The target was an EndoU nuclease-like protein from Actinomycetes. Its site combined a face of beta strands with glycine-rich loops and carried several lysines and arginines.

Target sequence: MAKGKAGGGLIKVAMKFLKKADFQRAKRAAPHRLEPHQLKHMLQGSAGTTHWNGLRSGPGKYGPRTGYHYRPGGQDIPGRRILPPPNKTHPSGAYDVRTQFEVDQSKAKDGSKMVWSDKKGPGGSSTFFPDHWTPQQIDGAVSGAFKNGTKNADGTWTGMGPDGLTISGRYDTNNGGIVTAFPVI

Starting antibody Fv: VH: EVQLVQSGAEVKKPGESLKISCQAFGYNIAISSIEWIRQMPGQGLEWIGLISPMFSYTNYNENFKGQATLSADKSSSTAYLQWSSLKASDTAMYFCARNIFFDDDDDGLDYWGQGTMVTVSS VL: DVVMTQTPLSLPVTPGEPASISCTSGQSSLYDDDDADLHWYLQKPGQSPKLLIYKDSIRDSGVPDRFSGSGSGTDFTLKISRVEAEDVGVYFCSQSSQNSSTFGQGTKLEIK

Co-folded model of the target and the binder:
Amino acid sequence: MAKGKAGGGLIKVAMKFLKKADFQRAKRAAPHRLEPHQLKHMLQGSAGTTHWNGLRSGPGKYGPRTGYHYRPGGQDIPGRRILPPPNKTHPSGAYDVRTQFEVDQSKAKDGSKMVWSDKKGPGGSSTFFPDHWTPQQIDGAVSGAFKNGTKNADGTWTGMGPDGLTISGRYDTNNGGIVTAFPVI
Amino acid sequence: EVQLVQSGAEVKKPGESLKISCQAFGYNIAISSIEWIRQMPGQGLEWIGLISPMFSYTNYNENFKGQATLSADKSSSTAYLQWSSLKASDTAMYFCARNIFFDDDDDGLDYWGQGTMVTVSS
Amino acid sequence: DVVMTQTPLSLPVTPGEPASISCTSGQSSLYDDDDADLHWYLQKPGQSPKLLIYKDSIRDSGVPDRFSGSGSGTDFTLKISRVEAEDVGVYFCSQSSQNSSTFGQGTKLEIK
Repeated sequence: MAKGKAGGGLIKVAMKFLKKADFQRAKRAAPHRLEPHQLKHMLQGSAGTTHWNGLRSGPGKYGPRTGYHYRPGGQDIPGRRILPPPNKTHPSGAYDVRTQFEVDQSKAKDGSKMVWSDKKGPGGSSTFFPDHWTPQQIDGAVSGAFKNGTKNADGTWTGMGPDGLTISGRYDTNNGGIVTAFPVI
Repeated sequence: EVQLVQSGAEVKKPGESLKISCQAFGYNIAISSIEWIRQMPGQGLEWIGLISPMFSYTNYNENFKGQATLSADKSSSTAYLQWSSLKASDTAMYFCARNIFFDDDDDGLDYWGQGTMVTVSS
Repeated sequence: DVVMTQTPLSLPVTPGEPASISCTSGQSSLYDDDDADLHWYLQKPGQSPKLLIYKDSIRDSGVPDRFSGSGSGTDFTLKISRVEAEDVGVYFCSQSSQNSSTFGQGTKLEIK
């Protein structure tokens, strides 16, 4: 299969959307919005490593094989894959499906060993925003769902996005800003 | 403010079935796993299984497959444990507990129900 | 069956003295630490278990700083620097992967 516009081109569009100056202007207008690194984590995921000695992550780091909620044009980005068919679909076009990350198995005695491992969490699955949404539509949907949603004392939140799609995640109870978001189907 | 509230104690006869409820308050149950654990009198904790309503996912301790069935109703924010064909050895305290998953964290079983005592006797 | 082994199983302590509880994870879970985290729970007499320490060393909200957790590899330790009467109960270690949990046998801490 040839590399298509959906894979390479959509990654470039997502990276332009993450430009600091544009985010800082939007952040000042809606301070609850995701920071660029949080949005990158949500869309692309974080492979991260937790060594067998119990370290998961340090300050400002995500846990291993977390995130990844967007497949632009229906294509996986490098180092990520889904294992079809989806477990569920939503009328909006959102879906949940078994998801794997390519990670460095640092336990290998003879050097790095790249392996495919399930996403951390129940059933090794992730939920995905509709493939045809743009990153700007995702950011807008998340911000709108959060603004009009319920923020719980335990740092979780839930709100309604476009097309009846429930969106949930975590927020920082100290500053009120979104930390992560994902579709709930 | 997060709370898991279980249904009341039950006295059962061998061969009867059981259905225990666990109602979640103060958060969206769909974004958590609800895990079920039992404790026979004077003994430790036995993991029964978990349900993730979001992913329609269940996983069971092999020792309890065929006996335990987990379900959830997101609209009532309630998870259920069903147990078929009870034996006297199923006499135990049954707990629900939540494991809320985040893209960046795993906080263990941070909230537990109060427990449901189930006594199975002839 | 993945086995979490706790020692000791019974721990009588004089108030004010330190206490230490060990937990060892089974060999089969060692090589994929990404999927599992180590937690500690306390079940006081007549109560439900309550989360004490998660991810081997982080105290849950409201847990006194006399409790500490540490460990690496398959070996984990819960320490109480000065035992108080309210610390009586059964301590469980647990390994959780969000797909399952496995509990140690429990350590009953009681006042001598």

Residues were numbered sequentially along each chain. Every structure and binding effect was computed, not measured.

At the start, heavy-chain CDR-H2 lay against the target around Pro122 and Thr127. In CDR-H3, heavy-chain Asp103 and Asp104 formed salt bridges with target Lys119 and Arg170.

Trial 1 combined heavy-chain F101W/light-chain D37Y, and computed binding went up. Heavy-chain Phe101 had rested on target Pro122, whereas the tryptophan found no steady partner in this model. Light-chain residue 37 traded a salt bridge with target Lys120 for packing against it, plausibly because an aromatic ring suits lysine's long aliphatic stem. The pose shifted, bringing heavy-chain Asp103 against target Phe182. Neither mutation could be credited alone, and both were carried forward.

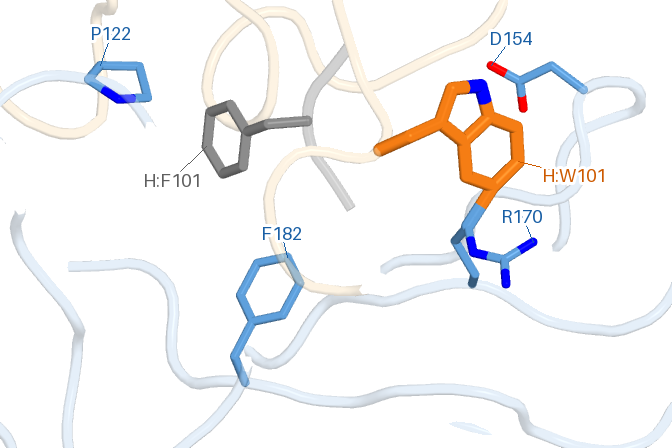
Heavy-chain F101W, with the old side chain in gray, the new one in orange, and target Pro122, Asp154, Arg170 and Phe182 in blue. Only one of the repeated predictions is pictured each time, with dashes for its possible hydrogen bonds; the description keeps to bonds found in a majority of the models.

In trial 2, heavy-chain Y57R/D103T sent computed binding far below the best design so far. Heavy-chain Asp103 had paired with target Lys119 and hydrogen-bonded to His41, Gly67 and His69. Threonine, uncharged, lost this network and settled by target Arg170, Thr180 and Phe182 in a shifted pose. Heavy-chain Arg57 gained a hydrogen bond to target Asn87 but left Pro122. The broken aspartate network was a likely cause, although either mutation could have contributed.

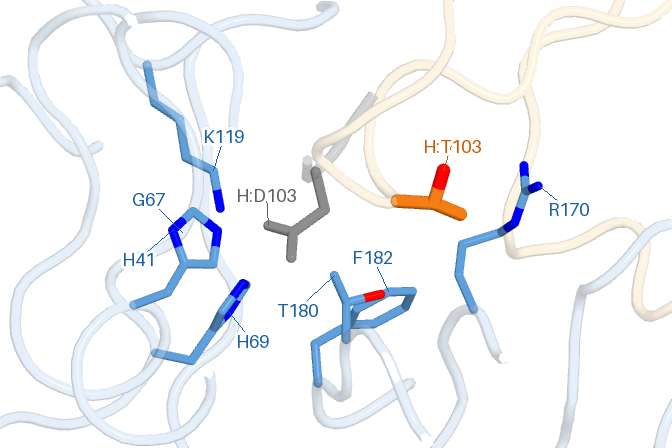
Heavy-chain D103T with target His41, Gly67, His69, Lys119 and Arg170.

Trial 3 made heavy-chain Y27N, and computed binding went down sharply. This CDR-H1 tyrosine had only grazed target Asn152, Asp154 and Thr156, and asparagine still grazed the first two. The contacts did not explain so large a drop; perhaps the ring supported the shape of its own loop.

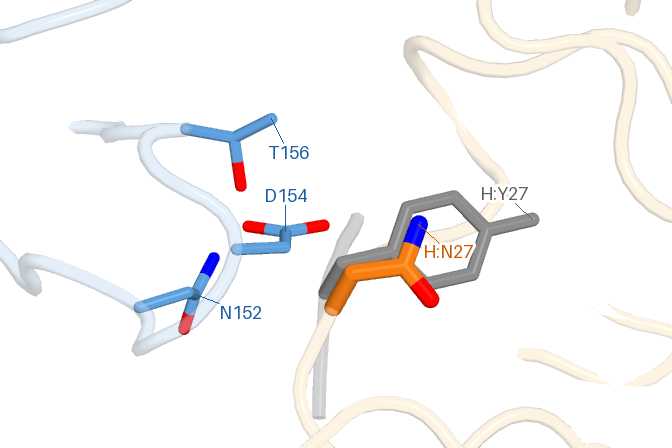
Heavy-chain Y27N beside target Asn152, Asp154 and Thr156.

With heavy-chain Y57F/light-chain Y31Q in trial 4, computed binding stayed about level. Although the pose shifted, heavy-chain Phe57 lay on target Pro122 and Gly123 as tyrosine had, suggesting that the hydroxyl was dispensable. Light-chain Tyr31 had no stable partner, and glutamine merely brushed target Arg56. The pair was not kept.

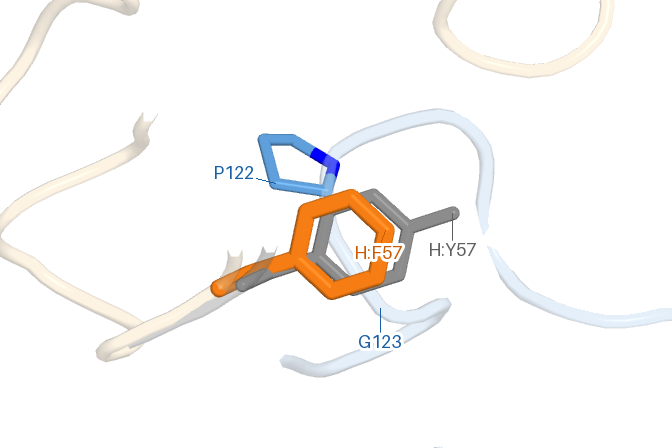
Heavy-chain Y57F with target Pro122 and Gly123.

Trial 5 introduced heavy-chain I31W/D104L, and computed binding went far down. Heavy-chain Ile31 had nestled against target Thr156 and Phe182, while heavy-chain Asp104 had paired with target Arg170. The mutant could not be placed reliably, so its contacts were unknown. Crowding by tryptophan and loss of the charge pair were both possible causes.

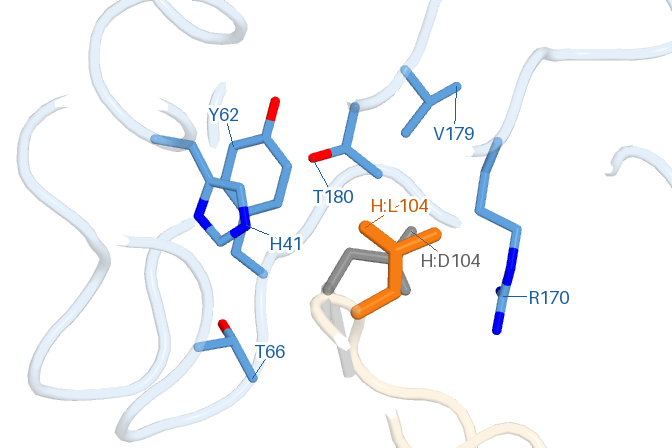
Heavy-chain D104L among target His41, Tyr62, Thr66, Arg170 and Thr180.

Light-chain D32K, in trial 6, left computed binding essentially unchanged and was set aside. The CDR-L1 aspartate had touched target Pro64 and formed a salt bridge with Arg65, whereas lysine only skimmed target Gln105. Tolerance of a charge reversal suggested that this bridge contributed little.

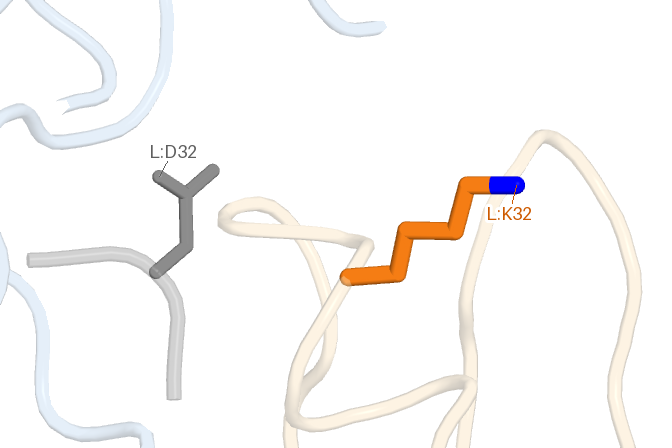
Light-chain D32K, with the old binder laid onto the new pose and no target residue near enough to draw.

Trial 7 tested heavy-chain Y57M, which took computed binding steeply down. Methionine lost the tyrosine's packing on target Pro122 and scarcely reached Gly123. The pose moved, and the backbone of heavy-chain Met54 lost its hydrogen bond to target Lys88. Together with the phenylalanine and arginine variants, this suggested that the target's proline-glycine loop favored a flat aromatic ring over a flexible side chain.

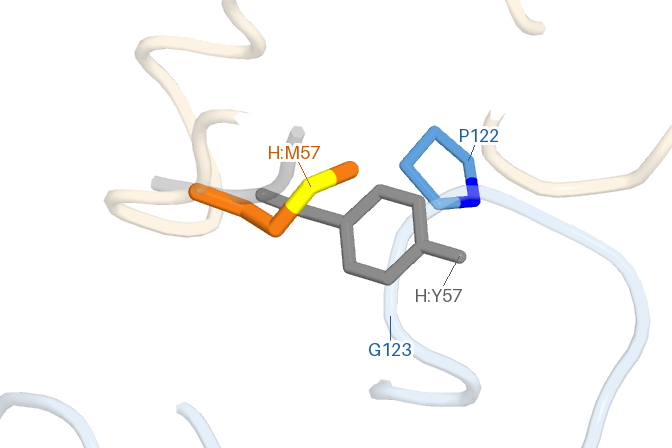
Heavy-chain Y57M with target Pro122 and Gly123.

After heavy-chain Y27M/D104N in trial 8, computed binding went down. Heavy-chain Met27 stayed at the fringe, near target Asn152 and Asp154. Heavy-chain Asn104 kept aspartate's shape without its charge, and the salt bridge to target Arg170 faded to a glancing contact. That loss was a plausible cost, but trial 3 had shown position 27 to be sensitive too, so the cause remained unresolved.

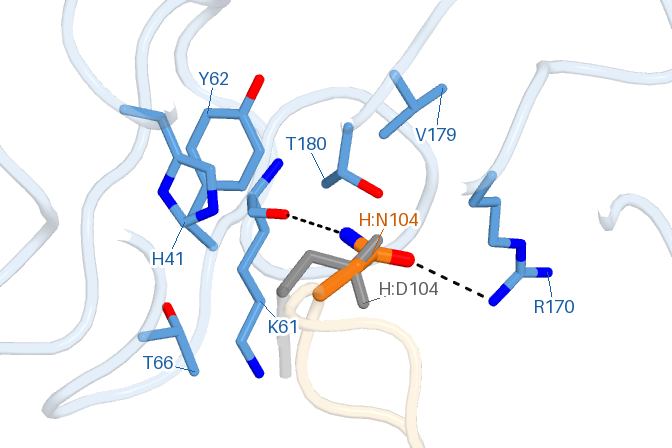
Heavy-chain D104N among target Lys61, Tyr62, Arg170, Val179 and Thr180.

Trial 9 made heavy-chain F55H, and computed binding went up. The CDR-H2 phenylalanine had sat against target Asp96, Pro122, Ser125 and Ser126, a mostly polar patch. Histidine gave up Pro122, kept the other contacts and added a hydrogen bond to Asp96. A ring able to donate a hydrogen bond probably suited the carboxylate better than a nonpolar one. The mutation joined the best design so far.

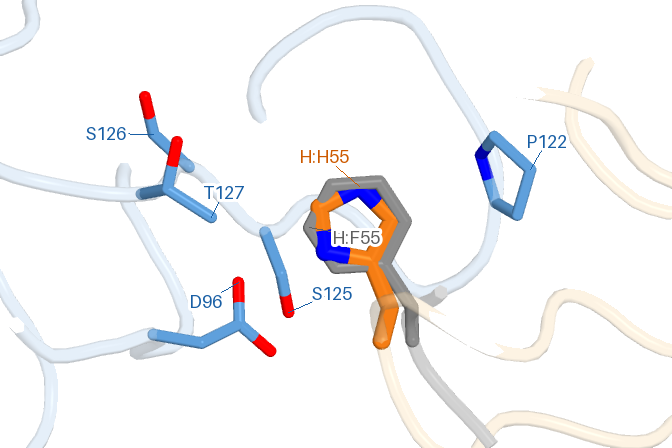
Heavy-chain F55H with target Asp96, Pro122, Ser125, Ser126 and Thr127.

In trial 10, heavy-chain S56D made no appreciable difference to computed binding. Serine had hardly reached target Lys88, while aspartate packed against it and formed a salt bridge. The cost of stripping water from both charges may have offset the attraction. Serine was retained.

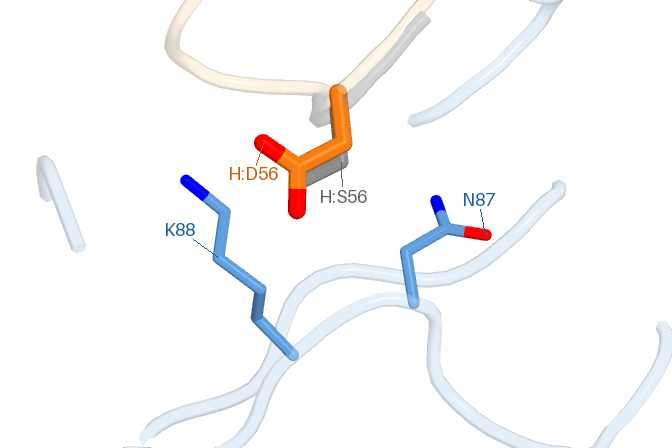
Heavy-chain S56D beside target Asn87 and Lys88.

Trial 11 paired heavy-chain M54L/light-chain Y54H, and computed binding held steady. In a shifted pose, heavy-chain Leu54 preserved methionine's backbone hydrogen bond to target Lys88 and its packing against Thr127 and Val184, but not Phe182. In the light-chain framework, histidine lost the tyrosine's contact with target Arg56. Neither lost contact appeared essential, and neither mutation was adopted.

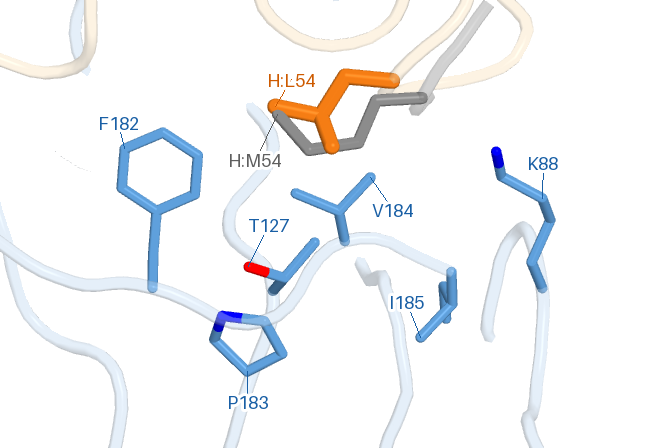
Heavy-chain M54L with target Lys88, Thr127, Phe182 and Val184.

Heavy-chain H55E, in trial 12, brought computed binding down. Glutamate abandoned the histidine's partner, target Asp96, and hydrogen-bonded instead to Gly123, Gly124 and Ser125. Heavy-chain Met54 also lost its backbone bond to target Lys88. Repulsion between the carboxylates probably turned the side chain away, and the new bonds apparently did not compensate. Histidine stayed.

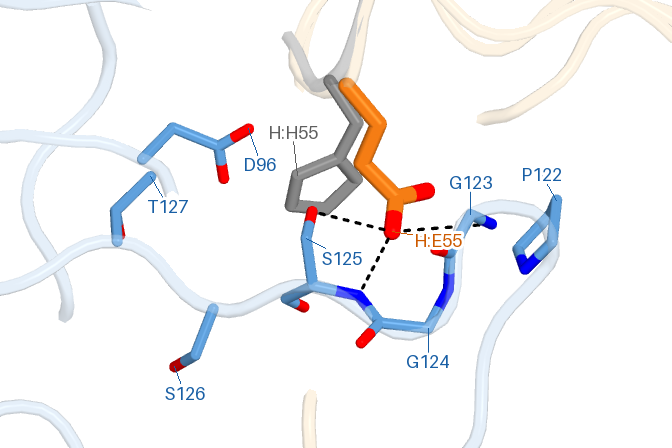
Heavy-chain H55E with target Asp96 and the stretch from Pro122 to Thr127.

Trial 13 tested light-chain K55R, and computed binding remained about the same. The CDR-L2 lysine had lightly touched target Trp52 and Asn53, and arginine was similarly loose beside target Lys61. The swap preserved the charge at what seemed a peripheral position, and it was not kept.

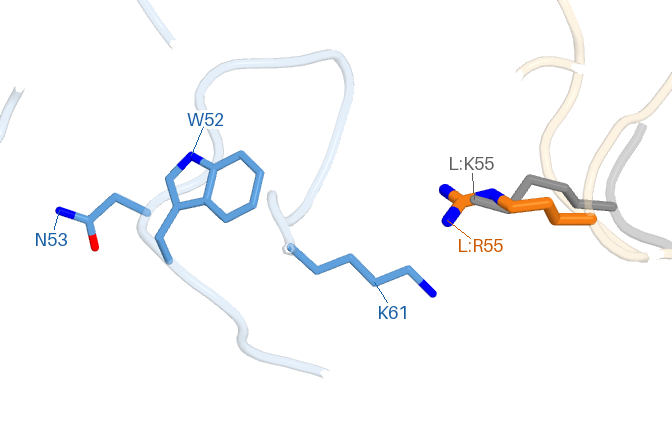
Light-chain K55R near target Trp52, Asn53 and Lys61.

With light-chain D34G in trial 14, computed binding hardly moved. The aspartate's salt bridge to target Lys107 disappeared, leaving glycine in faint contact with target Lys120. As in trial 6, a CDR-L1 charge pair looked expendable. The best design so far was unchanged.

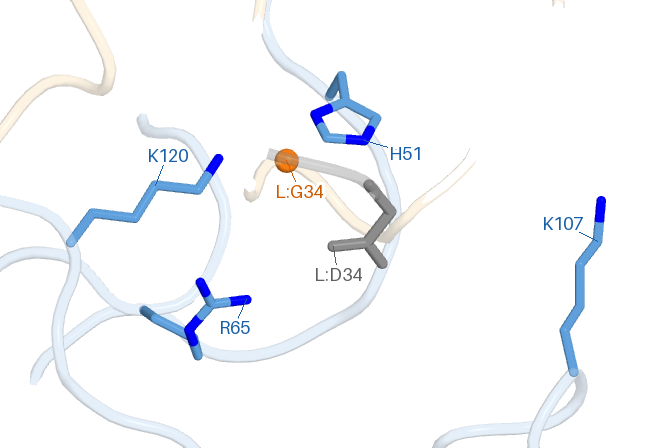
Light-chain D34G with target His51, Arg65, Lys107 and Lys120.

Trial 15 made light-chain Y54L, which left computed binding level and was not adopted. Leucine lost the tyrosine's packing against target Arg56, while heavy-chain Trp101 replaced its neighbor Phe102 against target Phe182. As with histidine in trial 11, the Arg56 contact seemed to matter little.

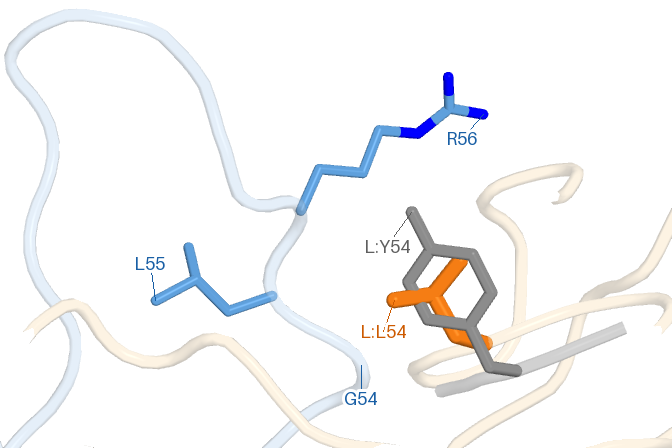
Light-chain Y54L near target Gly54, Leu55 and Arg56.

The best design overall came from trial 9 and carried heavy-chain F55H/F101W with light-chain D37Y. Its computed binding was far above that of the start, and its interface was predicted with confidence. In its model, heavy-chain Trp101 did lie along target Lys120, Gly121 and Pro122, and light-chain Tyr37 touched target Lys120 and hydrogen-bonded to His51.

Final design: VH: EVQLVQSGAEVKKPGESLKISCQAFGYNIAISSIEWIRQMPGQGLEWIGLISPMHSYTNYNENFKGQATLSADKSSSTAYLQWSSLKASDTAMYFCARNIWFDDDDDGLDYWGQGTMVTVSS VL: DVVMTQTPLSLPVTPGEPASISCTSGQSSLYDDDDAYLHWYLQKPGQSPKLLIYKDSIRDSGVPDRFSGSGSGTDFTLKISRVEAEDVGVYFCSQSSQNSSTFGQGTKLEIK

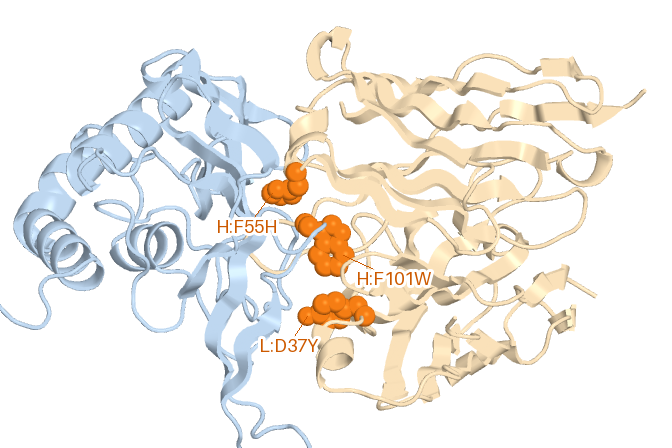
The whole final complex, with the target in pale blue, the binder in pale orange and the side chains that differ from the start as orange spheres.

Taken together, the predictions favored an acidic CDR-H3 facing the target's basic residues, with heavy-chain Asp103 at target Lys119 and heavy-chain Asp104 at target Arg170, although each was only replaced alongside another mutation. In CDR-H2 they favored a hydrogen-bonding histidine at heavy-chain 55 beside target Asp96 and an aromatic ring at heavy-chain 57 over target Pro122 and Gly123, and they accepted methionine or leucine at heavy-chain 54 against target Val184. They also favored heavy-chain Trp101 and light-chain Tyr37 as a pair, and keeping heavy-chain Tyr27 despite its slight contact. Single salt bridges added at heavy-chain 56 or removed at light-chain 32 or 34 made little predicted difference. The changes to avoid, by these predictions, were an acid at heavy-chain 55, loss of the ring at heavy-chain 27 or 57, and probably neutralizing heavy-chain Asp103 or Asp104.